# Side-chain swaps in a minibinder against phosphoribosylanthranilate isomerase

The target is N-(5'-phosphoribosyl)anthranilate isomerase from Clostridia.

Target sequence: MTRIKICGLFRQCDAEYVNQAMPDYAGFVFFEKSHRKVTMQQAAQLREKIHSSIPVAGVFVNAPREQILSLCRAGVIQIVQLHGGESEEYIGGLKALLPGVPIWRAFRVRAPEDLTAAQQSTADLILLDNGYGTGEPFDWSLISGITRPFVLAGGLTPQNIPQAIARFAPYAVDISSGVETERQKDREKILAAVAAAHGAGQENMEKPQNRPERSGQKE

Starting binder sequence: EVEYTEEEIEEAAEDFEKRLLEVAKQNGGKGKLTRDQFENILEDFLFSYPNDKIFKLFRERFSYFIQ

Predicted complex (target, then binder):
């Protein structure tokens, strides 16, 4: 089973869809230029509706620190996802002000030095925007330099998630526009994406005909 | 706002075009995108390149992909 994040919830019905699909994470976008942008008040209303067992990541692009602090302290988001040009010093400052809140950091991978920065980041989890389905933006040897868990994002759909998981073995997949129709979340696509991510790990477990207590797998 | 060199902008433009081509290929072989598809790819790209000059330039330069 591979973890999945459904990002960019902005309508009340979007919360209903994720409650039906039960992804591992949900996401709110606080970037002004996104059609998925939510205000703090909208995000709070969505958070109240989303099942309490589903952590919500707030996605920020060079946001004022005070905005992030306010959302975390109000319990609107449980994870901070930094997607702009935020420095390692900025991450350190957030960690000091928000102990116990996971800080995720996104990296656009174009060259080996981008992977070095991602591998060395003090963020609790890295997100790699590889643009799955856009070809090979970097050499396979580049991704082999990552030994820490990562979230794979960019260009994912319910249809390509199984192949992305098989190819990259990510900690989680992150999907936004790939579960939308006419730029709004689509219930059936969300259900399909979650099933695809969770089912991809189970294909290996399904192959044994019997369920032996010791099938040769170790914890 | 993050500033980018002309070289960085052209590299970003190449990556953006590759994403457009891949999605257009998936649309049944006409090599075109709906406006919604184009705008989604552009918005997702701006998370990585949060710059108004890039936003305007790419919308103008690559609008020929839109049906």
């Amino acid at each position: 089973m591979t973890r999945i994040k459904i990002c960019g919830l902005f309508r009340q019905c979007d919360a209903e869809y994720v409650n039906q699909a039960m992804p591992d994470y949900a996401g709110f976008v606080f970037f002004e230029k996104s059609h998925r942008k939510v205000t703090m008040q909208q995000a709070a209303q969505l958070r109240e509706k989303i099942h309490s067992s589903i952590p919500v990541a707030g996605v920020f692009v060079n946001a004022p620190r005070e905005q992030i602090l306010s959302l975390c302290r109000a319990g609107v988001i449980q994870i901070v996802q930094l997607h702009g040009g935020e420095s390692e010093e900025y991450i350190g400052g957030l960690k000091a002000l928000l102990p116990g809140v996971p800080i995720w950091r996104a990296f656009r991978v174009r060259a080996p030095e981008d992977l070095t920065a991602a591998q060395q980041s003090t963020a609790d989890l890295i997100l790699l925007d590889n643009g799955y389905g856009t070809g090979e933006p970097f050499d396979w040897s580049l991704i082999s330099g990552i030994t820490r868990p990562f979230v794979l994002a960019g260009g994912l759909t319910p249809q390509n998630i199984p192949q992305a998981i098989a190819r990259f073995a990510p900690y989680a997949v992150d999907i936004s526009s790939g579960v939308e129709t006419e730029r709004q979340k689509d219930r059936e696509k969300i259900l399909a994406a979650v099933a695809a991510a969770h089912g991809a790990g189970q294909e290996n477990m399904e192959k044994p005909q019997n369920r032996p207590e010791r099938s040769g797998q170790k914890e | 706002e993050v500033e980018y060199t002309e070289e960085e902008i052209e590299e970003a433009a190449e990556d953006f075009e590759k994403r457009l081509l891949e999605v257009a290929k998936q649309n049944g072989g006409k090599g075109k995108l709906t406006r919604d598809q184009f705008e989604n790819i552009l918005e997702d790209f701006l998370f990585s390149y949060p710059n108004d000059k890039i936003f305007k330039l790419f919308r103008e330069r690559f609008s020929y992909f839109i049906q």

Nothing here is measured experimentally; the structures and the effects on binding are all computational predictions.

## Helix 2 and its surroundings

The first design swaps Asp36 to Tyr in the binder's helix 2, and the predicted effect is strongly negative. Asp36 rests against the target's Arg183, whereas the tyrosine variant cannot be placed on the target with confidence. A small acid may suit that positively charged neighbor better than a bulky ring does. The starting sequence remains the best design so far.

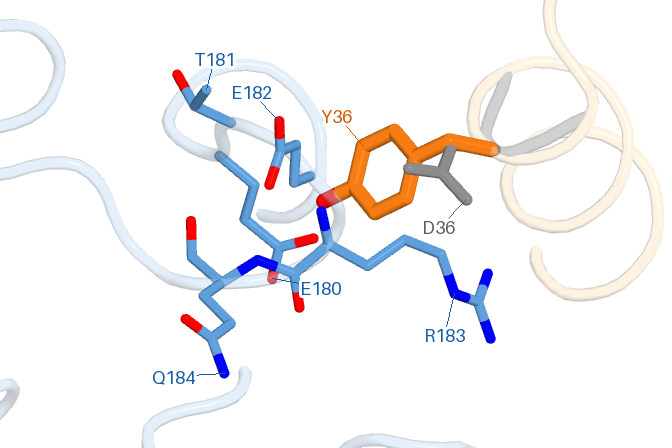
Asp36 to Tyr, overlaid on the earlier pose, with the old side chain gray, the new one orange and target residues including Glu182 and Arg183 blue. Here and below, any dashes link polar atoms that lie close in one sampled model; the description keeps to bonds found in a majority of the models.

Swapping Phe45 to Gln, farther along helix 2, has a positive predicted effect. The phenylalanine only grazes the target's Arg108, while glutamine hydrogen bonds to it, as an amide oxygen readily does with arginine. That bond may not be the whole explanation, because the pose also shifts: binder Glu22 leaves target Thr134, and binder Phe47 leaves target Val29 and Val59. Gln45 is carried forward.

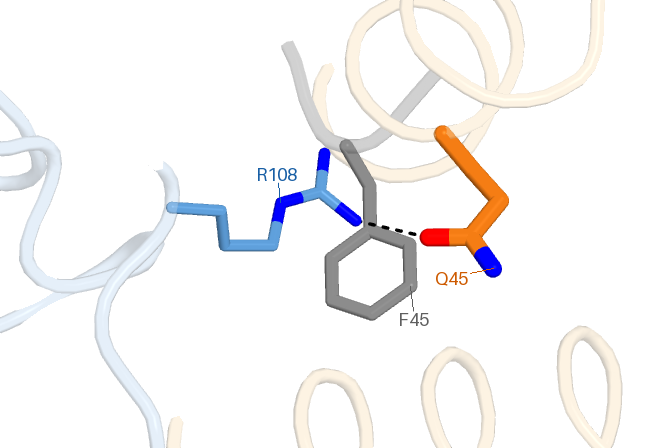
Phe45 to Gln, beside the target's Arg108.

The next design swaps Asn40 to Gln in the same helix, with a large negative predicted effect. Asn40 hydrogen bonds to the target's Arg183, and with glutamine there is no reliable model of the complex. The amide is the same and the chain just one methylene longer, which suggests that reach matters here. Asn40 stays.

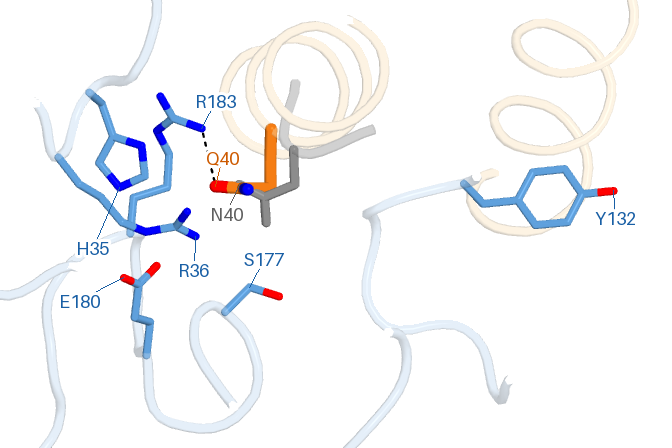
Asn40 to Gln, among target residues including Arg36, Ser177 and Arg183.

For Phe47 to Met, near the end of helix 2, the predicted effect is positive. Both side chains lie against the target's Phe31, Val61 and His83, but flexible methionine may settle into this largely hydrophobic patch more easily than a rigid ring. Elsewhere, binder Arg19 gains a salt bridge to target Asp129, and binder Glu22 and Asn40 come to touch target Tyr132 and Ser177, respectively. This becomes the best design so far.

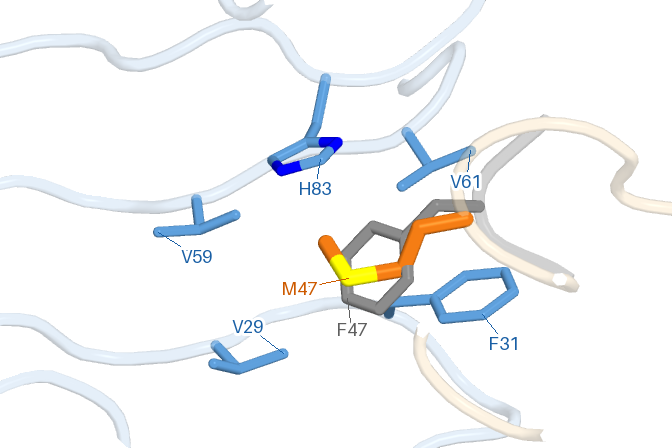
Phe47 to Met, with the target's Val29, Phe31, Val59, Val61 and His83.

Three swaps then come together: Glu22 to Ala in helix 1, Ser48 to Tyr in helix 2 and Phe55 to Glu in helix 3. Their joint predicted effect is positive. Ser48 at this stage only brushes the target's Arg108, whereas tyrosine lies along target Ala106, Phe107, Arg108 and Asp129 and hydrogen bonds to His83 and Asp129, using both its ring and its hydroxyl. Glu55 forms a salt bridge with target Lys33, where phenylalanine has no lasting partner.

Ala22 touches target Thr134 in place of the glutamate's contact with Tyr132. Nearby, binder Val23 also meets Thr134, and binder Gln26 bonds to the backbone of target Gly133. Against that, binder Arg19 loses target Gly131, and binder Asn40 loses a hydrogen bond to target Arg36. The gain cannot be assigned to any one swap, and all three are carried forward with Gln45 and Met47.

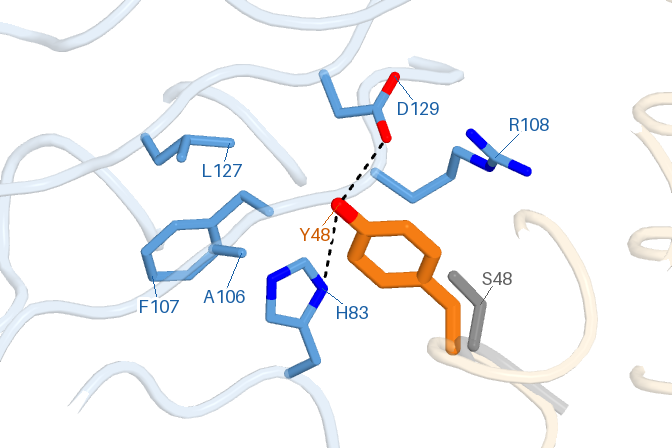
Ser48 to Tyr, with target residues including His83, Phe107, Arg108 and Asp129.

The predicted effect of Asp44 to Glu, in helix 2, is about neutral. Although Asp44 bonds to the target's Arg36 and Ser177 in the starting design, in the best design so far it merely skims target Arg108. Glutamate makes similarly faint contact with Arg108 and Ser177, so the extra length seems to offer little. Asp44 is retained.

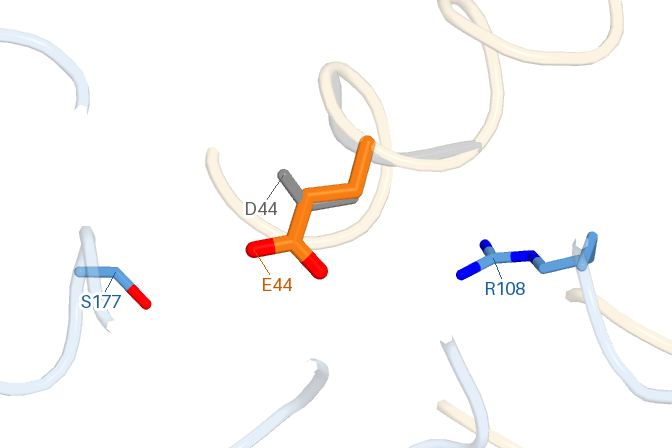
Asp44 to Glu, near the target's Arg108 and Ser177.

Another design combines Gln45 to Asp, Met47 to Leu and Tyr48 to Leu, all in helix 2, and the predicted effect is strongly negative. Asp45 turns the hydrogen bond with target Arg108 into a salt bridge. Leu47 keeps target Phe31 and His83 but misses Val61, while Leu48 touches only Arg108 and has no hydroxyl for target His83 and Asp129. Helix 1 also gives up packing, from binder Arg19 to Arg108 and from binder Val23 and Gln26 to target Thr134. These losses plausibly outweigh the new charge pair, and none of the swaps is kept.

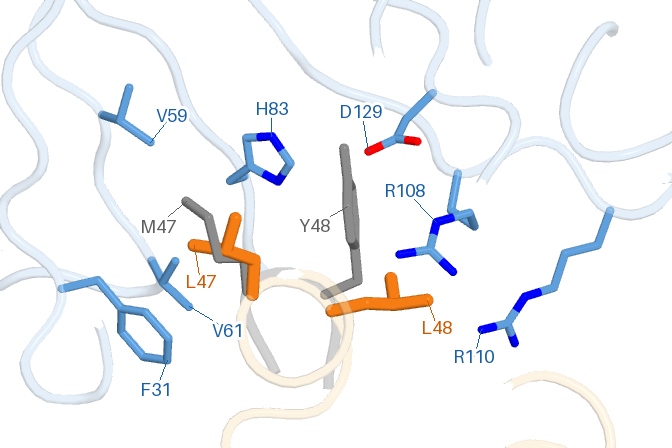
Tyr48 to Leu and Met47 to Leu, with target residues including Val61, His83, Arg108 and Asp129.

## Helices 1 and 2 and the loop that follows

In helix 1, Lys18 to Met has essentially no predicted effect. The lysine makes only glancing contact with the target's Pro137, and methionine finds no consistent partner, as one might expect at the fringe of an interface. Lys18 stays.

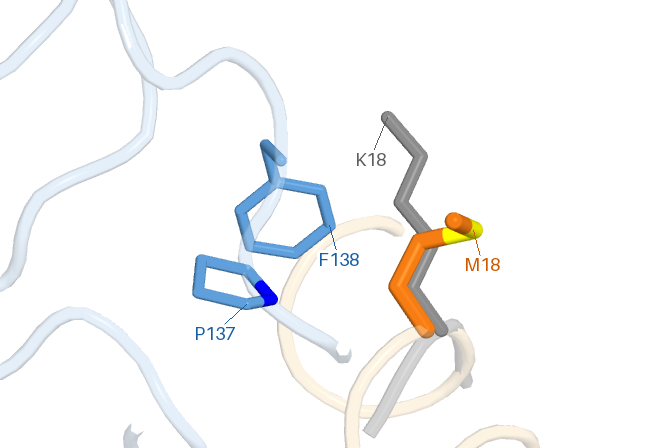
Lys18 to Met, near the target's Pro137 and Phe138.

When the swap is Glu43 to Leu, in helix 2, the predicted effect is negative. Glu43 nestles against the target's Ser34 and His35, hydrogen bonds to both the backbone and side chain of His35, and forms a salt bridge with Arg183. Leucine touches target Phe31 and Ser34 but can make none of those polar bonds. Their loss is the likely cost, even though binder Asn40 regains its hydrogen bond to target Arg36. The glutamate is kept.

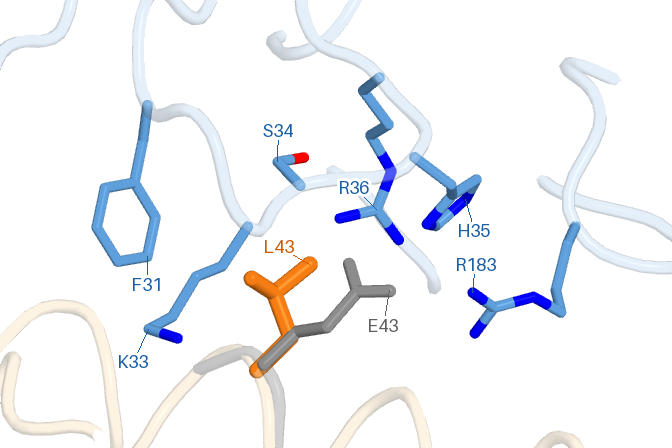
Glu43 to Leu, with target residues including Phe31, Ser34, His35 and Arg183.

Asn51 to Tyr, in the binder loop after helix 2, gives a negative predicted effect. Asparagine scarcely reaches the target's Lys33, and tyrosine holds no stable contact with the target. Binder Gln26 slips off target Thr134, but the contacts do not really explain the result. The swap is dropped.

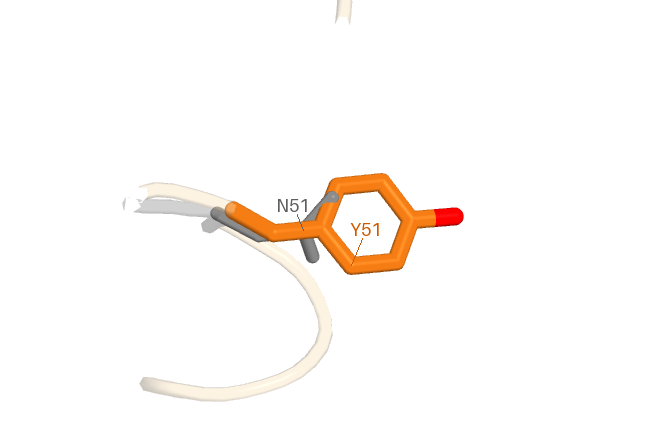
Asn51 to Tyr, with no target residue near enough to be drawn.

Arg19 to Ser in helix 1, together with Glu43 to Tyr and Tyr48 to Asp in helix 2, has a strongly negative predicted effect. The variant has no trustworthy placement, so its contacts cannot be read. It removes the side chain that bonds to the target's His35 and Arg183, as well as both partners of target Asp129, and may set an acid beside that acid. Any of these could contribute, and the best design so far is unchanged.

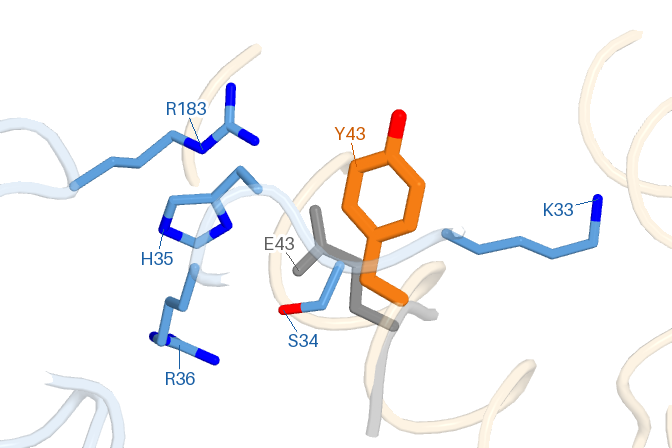
Glu43 to Tyr, with the target's Lys33, Ser34, His35, Arg36 and Arg183.

Back in the loop, the predicted effect of Pro50 to Met is negative. Proline sits against the target's Phe31 and Val61. Methionine keeps both and adds target Lys33, against which binder Glu55 now also leans. The added contact does not pay, perhaps because proline's ring holds the loop in a useful shape that methionine cannot enforce. Pro50 remains.

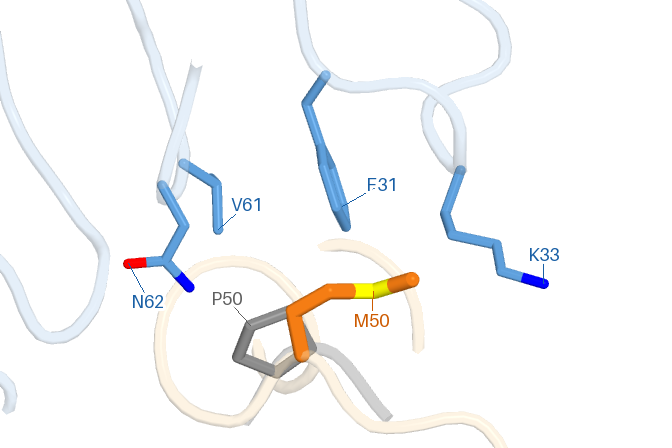
Pro50 to Met, with the target's Phe31, Lys33, Val61 and Asn62.

With Asp36 to Gln, Gln45 to Glu and Met47 to Ile, all in helix 2, the predicted effect is strongly negative. Gln36 touches the target's Glu182 and Arg183 but carries no charge, while Glu45 forms a salt bridge with target Arg108. Ile47, like leucine, keeps target Phe31 and His83 and misses Val61. Binder Asp15 loses its salt bridge to Arg108 and its contact with target Arg110, and binder Arg19 comes off Arg108, so the new charge pair may simply displace an existing one. All three swaps are set aside.

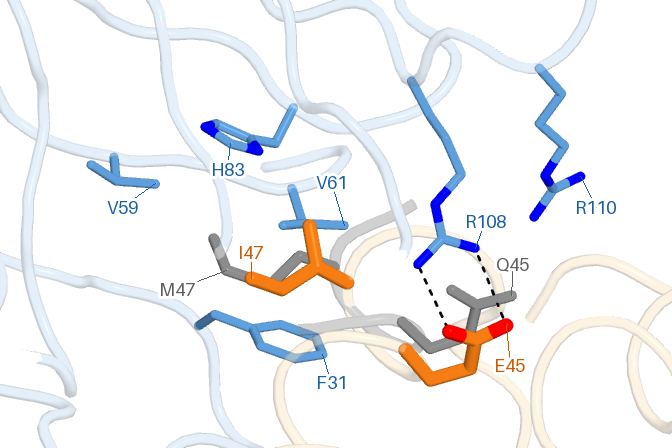
Met47 to Ile and Gln45 to Glu, with target residues including Phe31, Val61, His83 and Arg108.

A design with Glu11 to Tyr in helix 1, plus Glu43 to Asp and Met47 to Thr in helix 2, has a large negative predicted effect. Tyr11 lies on the target's Arg110 without the glutamate's salt bridge. The shorter Asp43 still bonds to target His35 and Arg183, but loses the backbone bond and the snug fit against Ser34 and His35. Thr47 also falls short of target Val61. Binder Tyr48 leaves target Phe107, while binder Asn40 bonds again to target Arg36. The cost may be spread over several positions, and nothing is carried forward.

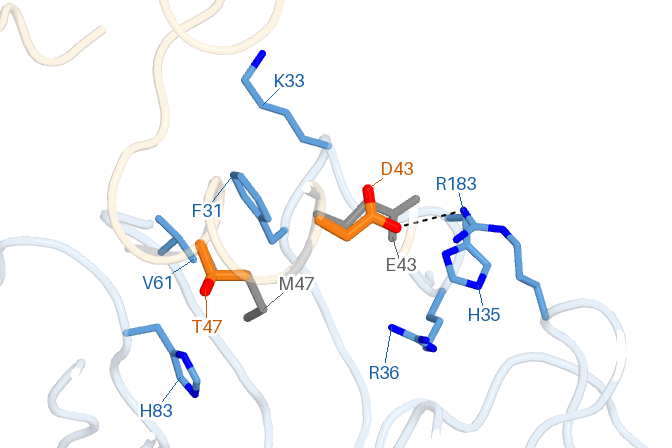
Glu43 to Asp and Met47 to Thr, with target residues including Phe31, His35, Val61 and Arg183.

## Helix 1 and the rim of the interface

Swapping Ala22 to Ser in helix 1 has a roughly neutral predicted effect. Serine keeps the contact with the target's Thr134 and adds hydrogen bonds to the backbone of Thr134 and Gly135, while binder Gln26 moves off Thr134. The new bonds may do little more than replace bonds to water. Ala22 stays.

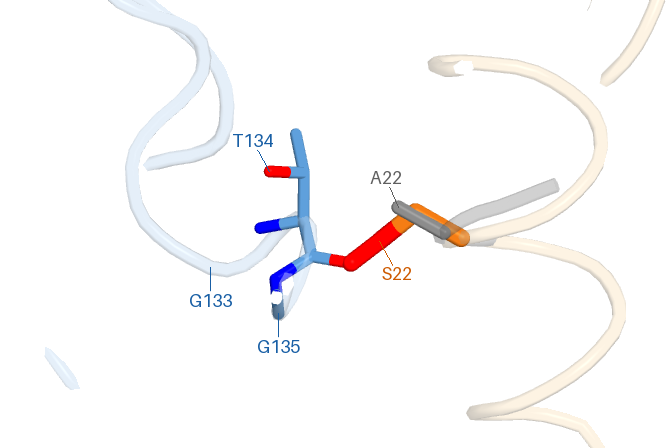
Ala22 to Ser, beside the target's Gly133, Thr134 and Gly135.

For Asp15 to Ser, in the same helix, the predicted effect is negligible. Aspartate forms a salt bridge with the target's Arg108 and rests on Arg110, whereas serine only grazes those two and Glu136. Other contacts may compensate: binder Arg19 pairs with target Glu136, and binder Gln26 bonds to the backbone of target Thr134. Asp15 is retained.

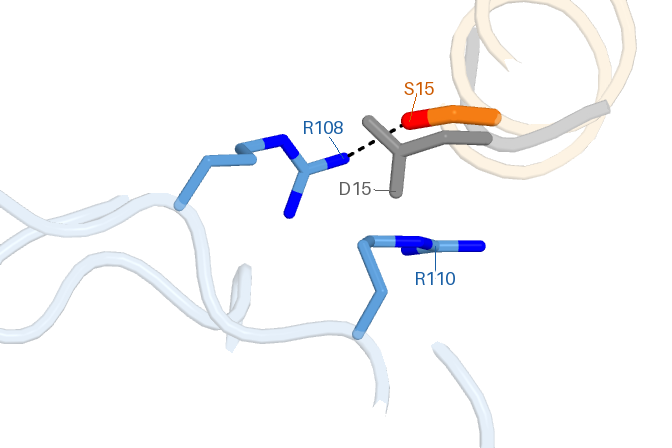
Asp15 to Ser, with the target's Arg108 and Arg110.

Combining Ala22 to Phe in helix 1 with Glu39 to Tyr and Leu46 to Val in helix 2 gives a negative predicted effect. Phe22 spreads from the target's Thr134 onto Tyr132 and Gly135, but binder Val23 and Gln26 lose Thr134, and Gln26 loses its bond to target Gly133. Position 39 hardly reaches target Arg183 either way, and Val46 keeps leucine's contacts with target Phe31 and Lys33. Binder Glu43 gains bonds to target Ser34 and Arg36. The ring at 22 may push its neighbors off the target loop, though it is not tested alone. None of these swaps is kept.

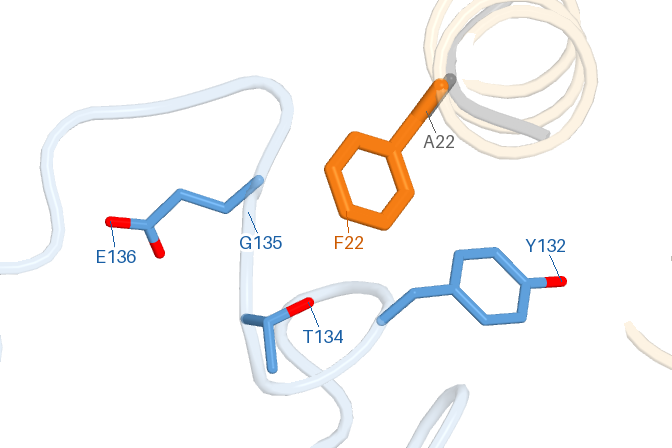
Ala22 to Phe, with the target's Tyr132, Thr134, Gly135 and Glu136.

## The interface as a whole

The best design overall carries Glu22 to Ala, Phe45 to Gln, Phe47 to Met, Ser48 to Tyr and Phe55 to Glu. Relative to the start, the predicted effect is strongly positive, and the interface is modelled with confidence.

Final binder sequence: EVEYTEEEIEEAAEDFEKRLLAVAKQNGGKGKLTRDQFENILEDQLMYYPNDKIEKLFRERFSYFIQ

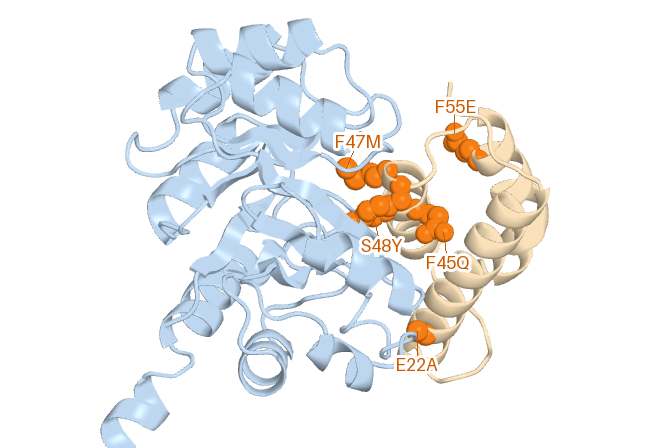
The final complex, with the target pale blue, the binder pale orange and side chains that differ from the start as orange spheres.

The predictions favor a binder anchored by helix 2. Position 47 does best with flexible, unbranched methionine spanning the target's Phe31, Val61 and His83, with binder Pro50 alongside. Glutamine at 45 suits target Arg108, and tyrosine at 48 offers both packing and bonds to target His83 and Asp129, although its contribution is never isolated. Around target His35 and Arg183, the preference is for the polar set of binder Asp36, Asn40 and Glu43. A small residue at 22 fits beside target Thr134, Glu55 supplies a partner for target Lys33, and positions 15, 18 and 44 tolerate the swaps tried.

The predictions argue against tyrosine at 36 or 51, a longer amide at 40, a hydrophobic residue at 43 and giving up the proline at 50. Acids at 45 and branched side chains at 47 are suspect too, though both appear only alongside other swaps.